# Tuning a nanobody against a Cryomorphaceae arsenate reductase

A serine on one of the target's helices is the landmark of this site, with side chains from both CDR1 and CDR2 of the starting nanobody gathered around it. The target is arsenate reductase from Cryomorphaceae, possibly just one domain of it.

Target sequence: MNKFYYLDTCDTCKRIMKELPLSGNVTLREIKSSPPTETEIDSLGKKAGSYEAIFSKRARKYRELGLNTQKLAEADFKKYLLSDYTFLKRPVLETSATAISGNSKIATDIMREALK

Starting nanobody: EVQLVESGGGLVQAGGSLRLSCAASGSPLSDFSNRWYRQAPGKQRELVASIFRFEDPEYVDSVKGRFTISRDNAENTLYLQMNSLKPEDTAVYYCWDILFSGSGETYWGQGTQVTVSS

Structure prediction before any mutation:
């Protein structure tokens, strides 16, 4: 089962959603009203290779908590990912084999290929 | 063992108010991230309101201006003040906390039923 994680107030996420061939086999997950569960975060981290790989260093709270000046371990990234939806790098496409996150052209192209 | 127990639910007419409480035991409520969720029959559990650290609370659009989340550290209790209740607010309400020390374990209460009649 494929899942697509997005934020409804994120215009870039919504534009990418319109560009991708999202079918009825893709479960849409709006992350503010339904934050990812611990099981979902663990699955994404495993498929992406690390919790850091799905973590947004662009989140306002990343700088405000001083995380940009700290050396964070994987357990730290997981805690922050669970604590607030803004820490998830978005959008995220999860398939049975992989998780692709971000809004770059490269990430979007990889997402498009995974949906074929 | 950490336990969260919700109370304050019940039956109320549309336009009425309820105050939900979530009492923590076994460990203090975290001052890091606290949430209220709800689950209506046949629907998925959804976030209602959240507090992150000392920032202003956040709410889903459908409850903004009507619901207020607050935390009382002295009483180790999370609250949800629900005003101007509507039938669509009918759900089981759950509190959520994260034990930020250690590995970041998350905890749920068992829920309290809120029923809003028209």
């Amino acid at each position: 089962m494929n899942k697509f994680y997005y934020l409804d107030t994120c215009d870039t996420c919504k534009r990418i959603m319109k560009e991708l061939p999202l079918s009825g086999n893709v479960t849409l997950r709006e992350i503010k009203s339904s934050p990812p569960t611990e099981t979902e975060i663990d699955s994404l981290g495993k498929k992406a290779g690390s919790y850091e790989a799905i973590f947004s260093k662009r989140a306002r709270k990343y700088r405000e908590l001083g995380l940009n000046t700290q050396k964070l371990a994987e357990a730290d990234f997981k805690k922050y990912l669970l604590s607030d939806y803004t820490f998830l790098k978005r959008p995220v496409l999860e398939t049975s084999a992989t998780a692709i996150s971000g809004n770059s052209k490269i990430a979007t192209d990889i997402m498009r290929e995974a949906l074929k | 063992e950490v336990q969260l127990v919700e109370s304050g639910g019940g039956l109320v007419q549309a336009g009425g108010s309820l105050r939900l409480s979530c009492a923590a035991s076994g460990s203090p409520l975290s001052d890091f991230s606290n949430r209220w969720y709800r689950q209506a029959p046949g629907k998925q559990r959804e976030l209602v309101a959240s507090i992150f650290r000392f920032e202003d609370p956040e709410y889903v659009d459908s409850v903004k201006g009507r619901f207020t989340i607050s935390r009382d550290n002295a009483e180790n209790t999370l609250y949800l003040q629900m005003n101007s209740l509507k039938p669509e607010d009918t759900a089981v309400y759950y509190c959520w906390d994260i034990l930020f020390s250690g590995s970041g374990e998350t905890y749920w209460g068992q829920g309290t039923q809120v029923t809003v009649s028209s």

Residues are numbered sequentially along each chain, not by an antibody scheme. All structures and binding changes here are computed predictions, and none is measured. Each variant is compared with the working design, the best one up to that point.

## 1. Binder positions 52 and 53

With tryptophan in place of Phe52 and lysine in place of Arg53, predicted affinity comes out behind the starting design. In CDR2, Phe52 nestles among target Lys61, Leu65, Ser83, Asp84 and Phe87, while Arg53 only grazes Leu65. The variant has no reliable pose. The larger ring may fit poorly, but the two mutations cannot be separated.

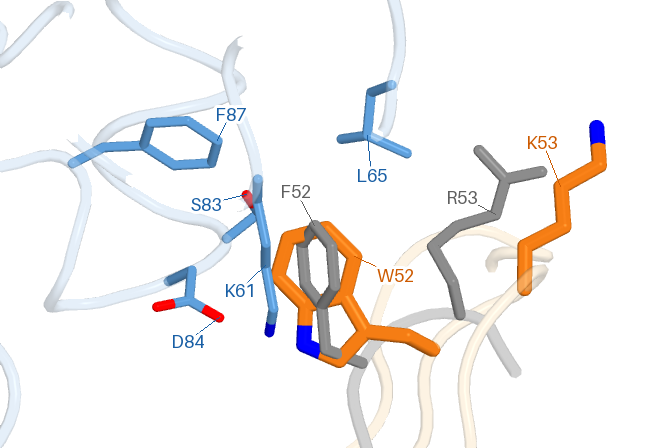
Tryptophan 52 and lysine 53 near target Lys61, Leu65 and Phe87, with old side chains gray, new ones orange and target residues blue. Dashes in these pictures mark polar contacts in a single prediction; the text follows the consensus of the predictions, so the two can differ.

## 2. Binder positions 104 and 106

With tryptophan in place of Gly104 and arginine in place of Thr106, the nanobody is expected to be an inferior binder. Both original CDR3 residues skim target Leu82, with Gly104 also near Lys79 and Thr106 near Glu38. No dependable complex emerges, so crowding by the added bulk is only a guess.

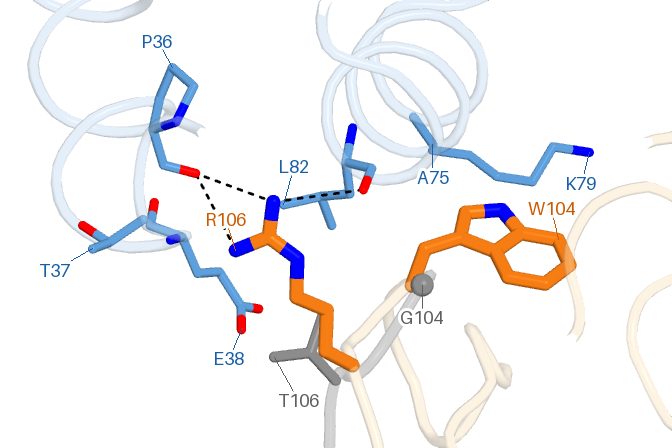
Tryptophan 104 and arginine 106 near target Glu38, Lys79 and Leu82.

## 3. Binder position 99

Carrying glycine in place of Leu99, the binder is predicted to underperform the working design. This CDR3 leucine has no lasting target contact and the variant's placement is uncertain, so contacts do not explain the result.

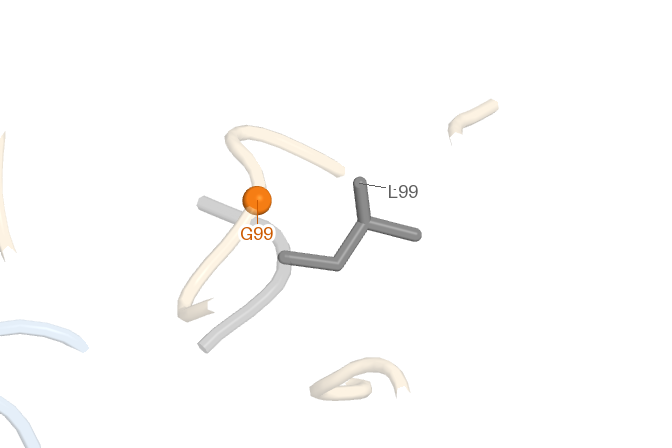
Glycine in place of Leu99, with no target residue close enough to draw.

## 4. Binder positions 33 and 52

With tyrosine in place of both Ser33 and Phe52, estimated affinity is lower than the working design's. Binder Ser33, in CDR1, rests against target Ser83 and hydrogen-bonds to its backbone. The variant finds no convincing pose, and either tyrosine could be responsible.

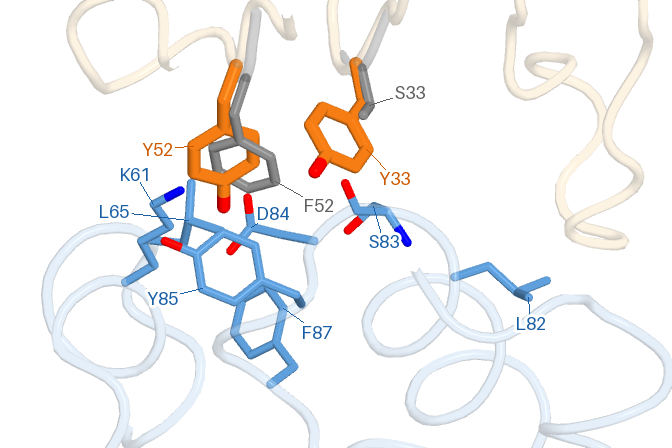
Tyrosines 33 and 52 laid onto the earlier pose, near target Lys61, Ser83 and Phe87.

## 5. Binder position 52

Lysine in place of Phe52 leaves predicted affinity trailing the working design. The variant cannot be placed reliably. Target Asp84 might welcome a positive charge, but a flexible chain probably cannot reproduce the ring's packing against Leu65 and Phe87.

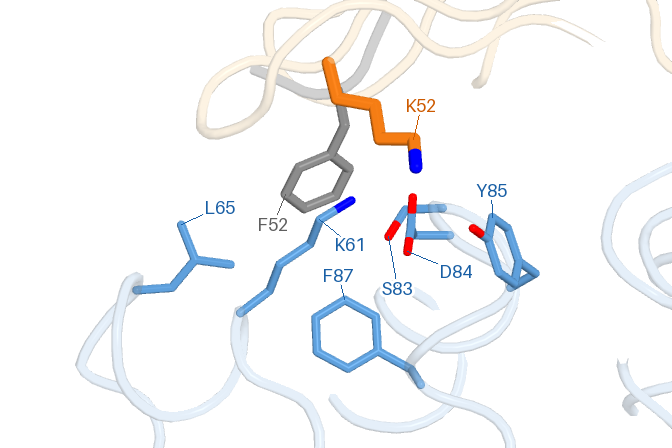
Lysine 52 laid onto the earlier pose, near target Leu65, Asp84 and Phe87.

## 6. Binder position 32

Putting leucine in place of Phe32 is expected to make a superior binder. The CDR1 phenylalanine lies against target Tyr80 and Ser83. Leucine keeps both and adds Lys79, which binder Ile98 now reaches too, although framework Leu47 stops packing against target Ser33. A smaller, branched hydrophobe may let the loops settle closer to the helix. Leu32 joins the working design.

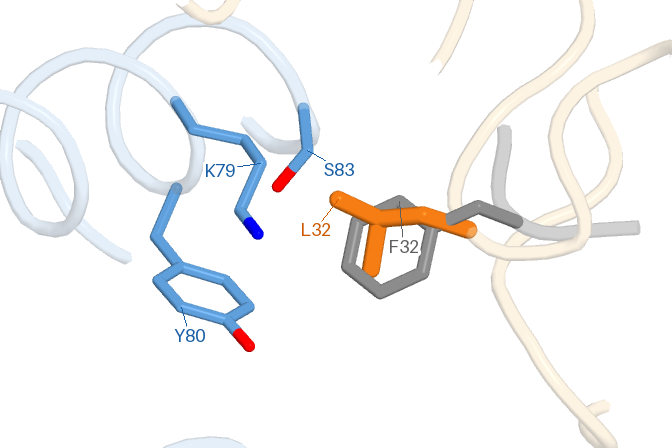
Leucine in place of Phe32, beside target Lys79, Tyr80 and Ser83.

## 7. Binder position 35

With threonine in place of Arg35, the binder is predicted to underperform the working design by a wide margin. The arginine lies along target Pro35 and hydrogen-bonds to the backbone of Leu82 and Ser83. The variant has no trustworthy pose, and threonine is probably too short to span those partners.

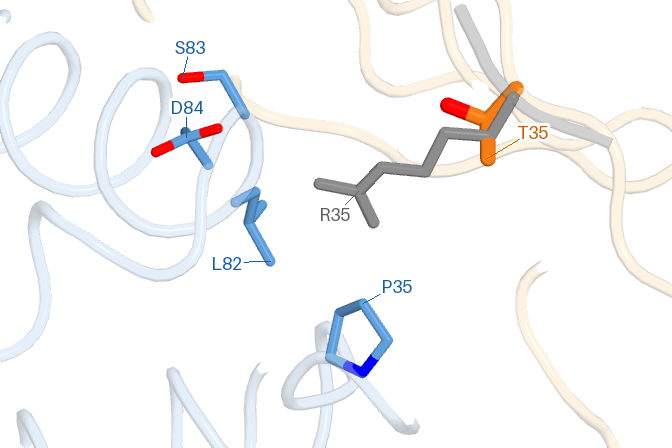
Threonine 35 laid onto the earlier pose, near target Pro35, Leu82 and Ser83.

## 8. Binder position 55

With aspartate in place of Glu55, estimated affinity is close to the working design's. The CDR2 glutamate forms salt bridges with target Arg60 and Lys61. The shorter acid keeps only the Lys61 bridge, loses its packing there and remains near the like-charged Glu64. The Arg60 bridge seems to add little, and Glu55 stays.

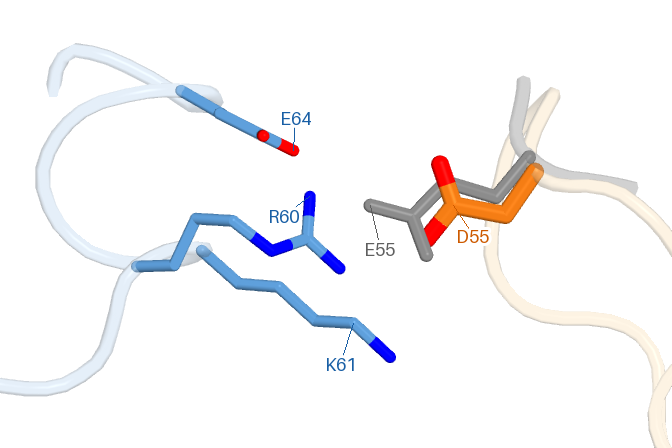
Aspartate in place of Glu55, near target Arg60, Lys61 and Glu64.

## 9. Binder position 99

Glycine in place of Leu99, now alongside Leu32, comes out ahead in predicted affinity. Where leucine makes no steady contact, the glycine backbone hydrogen-bonds to target Lys79. The same mutation fares worse alongside Phe32, so its flexibility may pay off only once position 32 changes the fit around Lys79. Gly99 is carried forward.

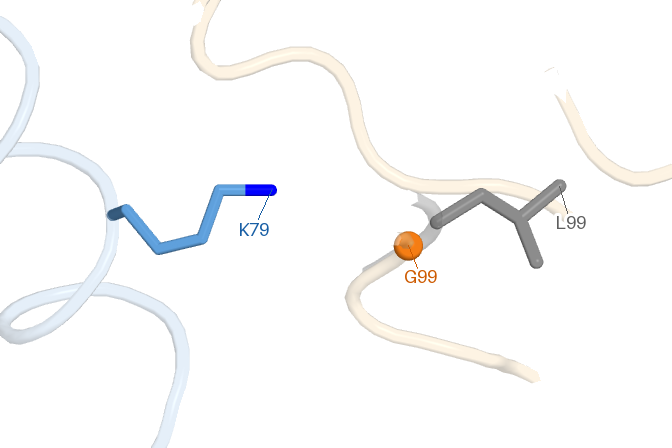
Glycine in place of Leu99, beside target Lys79.

## 10. Binder position 52

With only tyrosine in place of Phe52, the nanobody is expected to be a far inferior binder. No credible pose replaces the phenylalanine's close packing, though the sole addition is a hydroxyl. Taken with the tryptophan and lysine variants, this suggests a spot that tolerates neither extra size nor polarity.

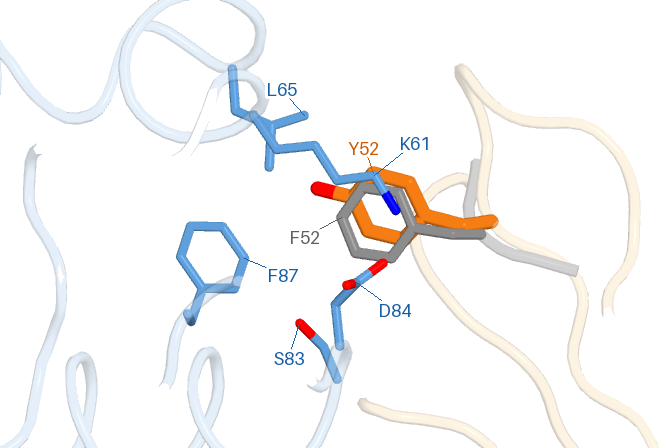
Tyrosine in place of Phe52, among target Lys61, Leu65, Ser83, Asp84 and Phe87.

## 11. Binder position 55

Carrying arginine in place of Glu55, the binder is predicted to roughly match the working design. The side chain trades salt bridges with target Arg60 and Lys61 for one with Asp84, and leans on Tyr85. Binder Glu58 gains a hydrogen bond to Tyr85, Phe54 takes over the Leu65 contact from Phe52 and Arg53, and Thr106 loses its backbone bond to Glu38. Either charge apparently finds a partner on this mixed surface. Glu55 remains.

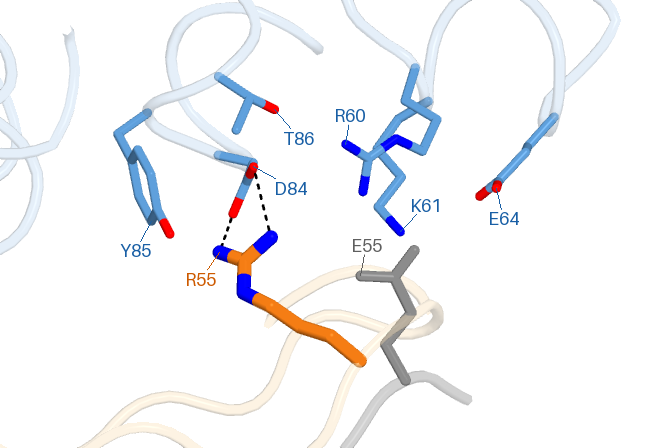
Arginine in place of Glu55, near target Arg60, Lys61, Asp84 and Tyr85.

## 12. Binder position 35

With tryptophan in place of Arg35, estimated affinity is far lower than the working design's. The variant's pose is unresolved. Since both a small and a bulky replacement fare badly, the position likely depends on arginine's slender reach and its hydrogen-bond donors facing the backbone of target Leu82 and Ser83.

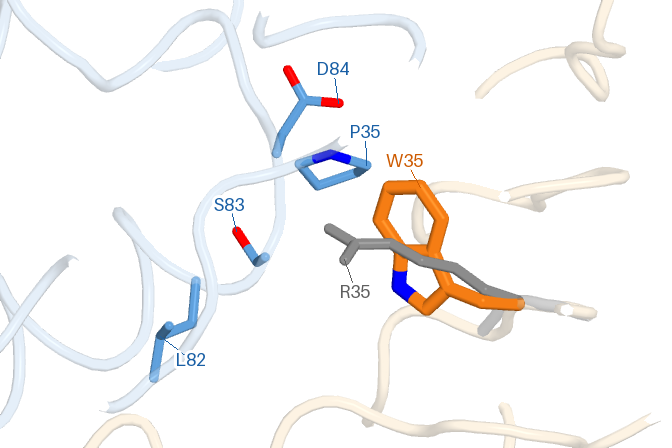
Tryptophan 35 laid onto the earlier pose, near target Pro35, Leu82 and Ser83.

## 13. Binder position 33

Valine in place of Ser33 puts predicted affinity far behind the working design. No reliable complex emerges. Valine's side chain cannot hydrogen-bond to the backbone of target Ser83, and its branching may also crowd the contact.

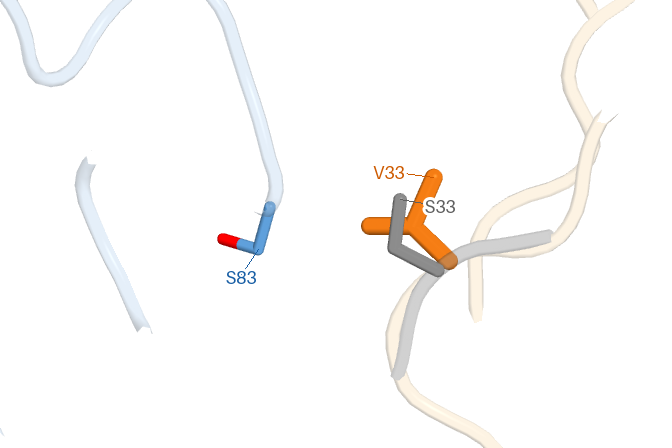
Valine 33 laid onto the earlier pose, beside target Ser83.

## 14. Binder positions 104 and 105

With alanine in place of Gly104 and arginine in place of Glu105, the nanobody is expected to be a superior binder. Both original residues only brush the target. Ala104 now packs against target Lys78 and Lys79, with a backbone hydrogen bond to Lys78. Arg105 presses against Glu38 and forms a salt bridge where acid previously faced acid.

Binder Leu47 also gains a backbone bond to target Ser33, and Phe100 replaces Ile98 against Lys79. Both mutations plausibly help, though neither is tested alone, and both are kept.

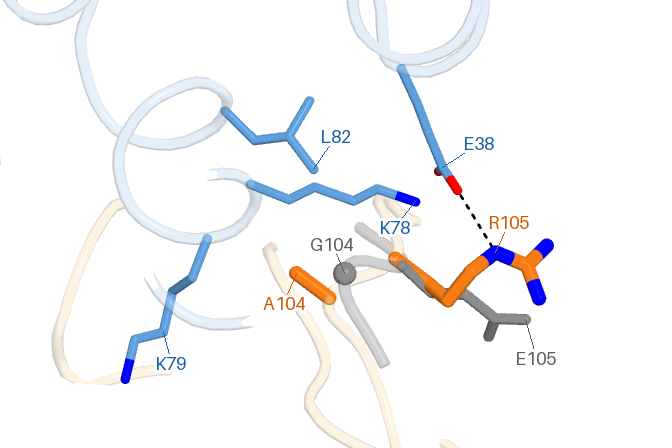
Alanine 104 and arginine 105 beside target Glu38, Lys78 and Lys79.

## 15. Binder positions 33 and 53

Carrying arginine in place of Ser33 and lysine in place of Arg53, the binder is predicted to underperform the working design. Arg33 preserves the bond to target Ser83 and adds a salt bridge with Asp84, but approaches the positive Lys61. Lys53 largely gives up Leu65, which binder Phe54 now contacts.

Binder Phe52 also loses Ser83 and Asp84, and Leu47 loses its backbone bond to target Ser33. The new salt bridge may cost too much of the surrounding fit, though either mutation could be responsible.

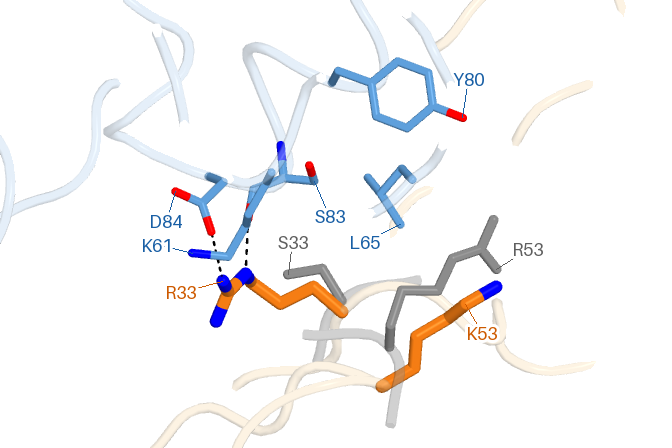
Arginine 33 and lysine 53 near target Lys61, Leu65, Ser83 and Asp84.

## 16. Binder positions 54 and 106

With glycine in place of Phe54 and glutamate in place of Thr106, estimated affinity is higher than the working design's. Neither residue at position 54 contacts the target steadily. Glu106 retains threonine's backbone bond to target Glu38 and its packing on Leu82. It also lies against Glu38, and its side chain now bonds to that residue's backbone.

Binder Trp96 gains Leu82 and Ile98 regains Lys79, while Glu55 swaps its Lys61 salt bridge for packing. The closer fit may outweigh having Glu106 beside another acid, but Gly54 could contribute indirectly. Both mutations are kept.

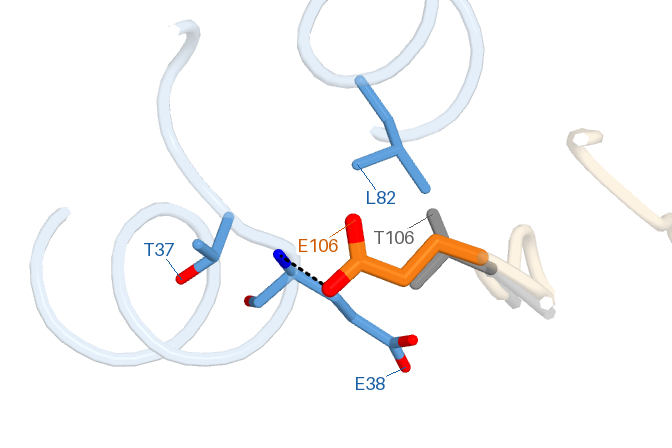
Glutamate in place of Thr106, beside target Thr37, Glu38 and Leu82.

## What this target wants from a binder

The best design carries Leu32, Gly54, Gly99, Ala104, Arg105 and Glu106. It has a confidently modelled interface and is predicted to bind far better than the starting nanobody.

Final nanobody: EVQLVESGGGLVQAGGSLRLSCAASGSPLSDLSNRWYRQAPGKQRELVASIFRGEDPEYVDSVKGRFTISRDNAENTLYLQMNSLKPEDTAVYYCWDIGFSGSAREYWGQGTQVTVSS

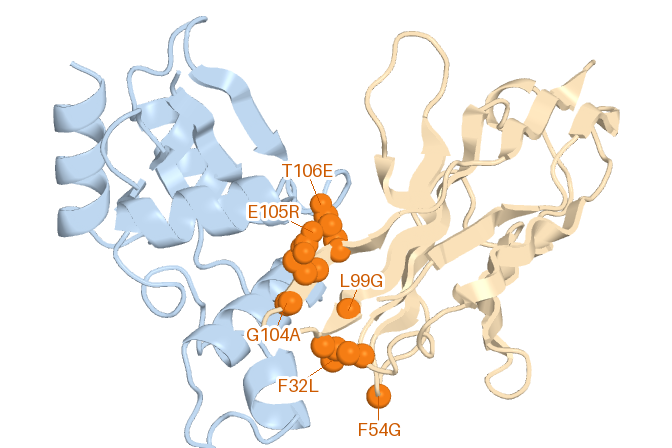
The final complex, with the target pale blue, the binder pale orange and side chains that differ from the start as orange spheres.

The predictions favor keeping three binder residues around target Ser83: a small hydrogen-bonding serine at 33, an arginine at 35 reaching the target backbone, and a phenylalanine at 52 against Leu65 and Phe87. Every variant altering them fares worse, so avoid valine at 33, threonine or tryptophan at 35, and larger or more polar residues at 52.

The predicted gains lie mostly along target Lys78 to Leu82 and at Glu38. Leucine is preferred to phenylalanine at binder position 32, and glycine at 99 helps once that leucine is present. Small Ala104 with positive Arg105 is favored as a pair, as is Gly54 with backbone-bonding Glu106, whereas the bulky pairing of Trp104 and Arg106 is disfavored. Position 55 accepts either charge with little predicted change, so an extra salt bridge is no reason to disturb close packing or bonds to the target's backbone.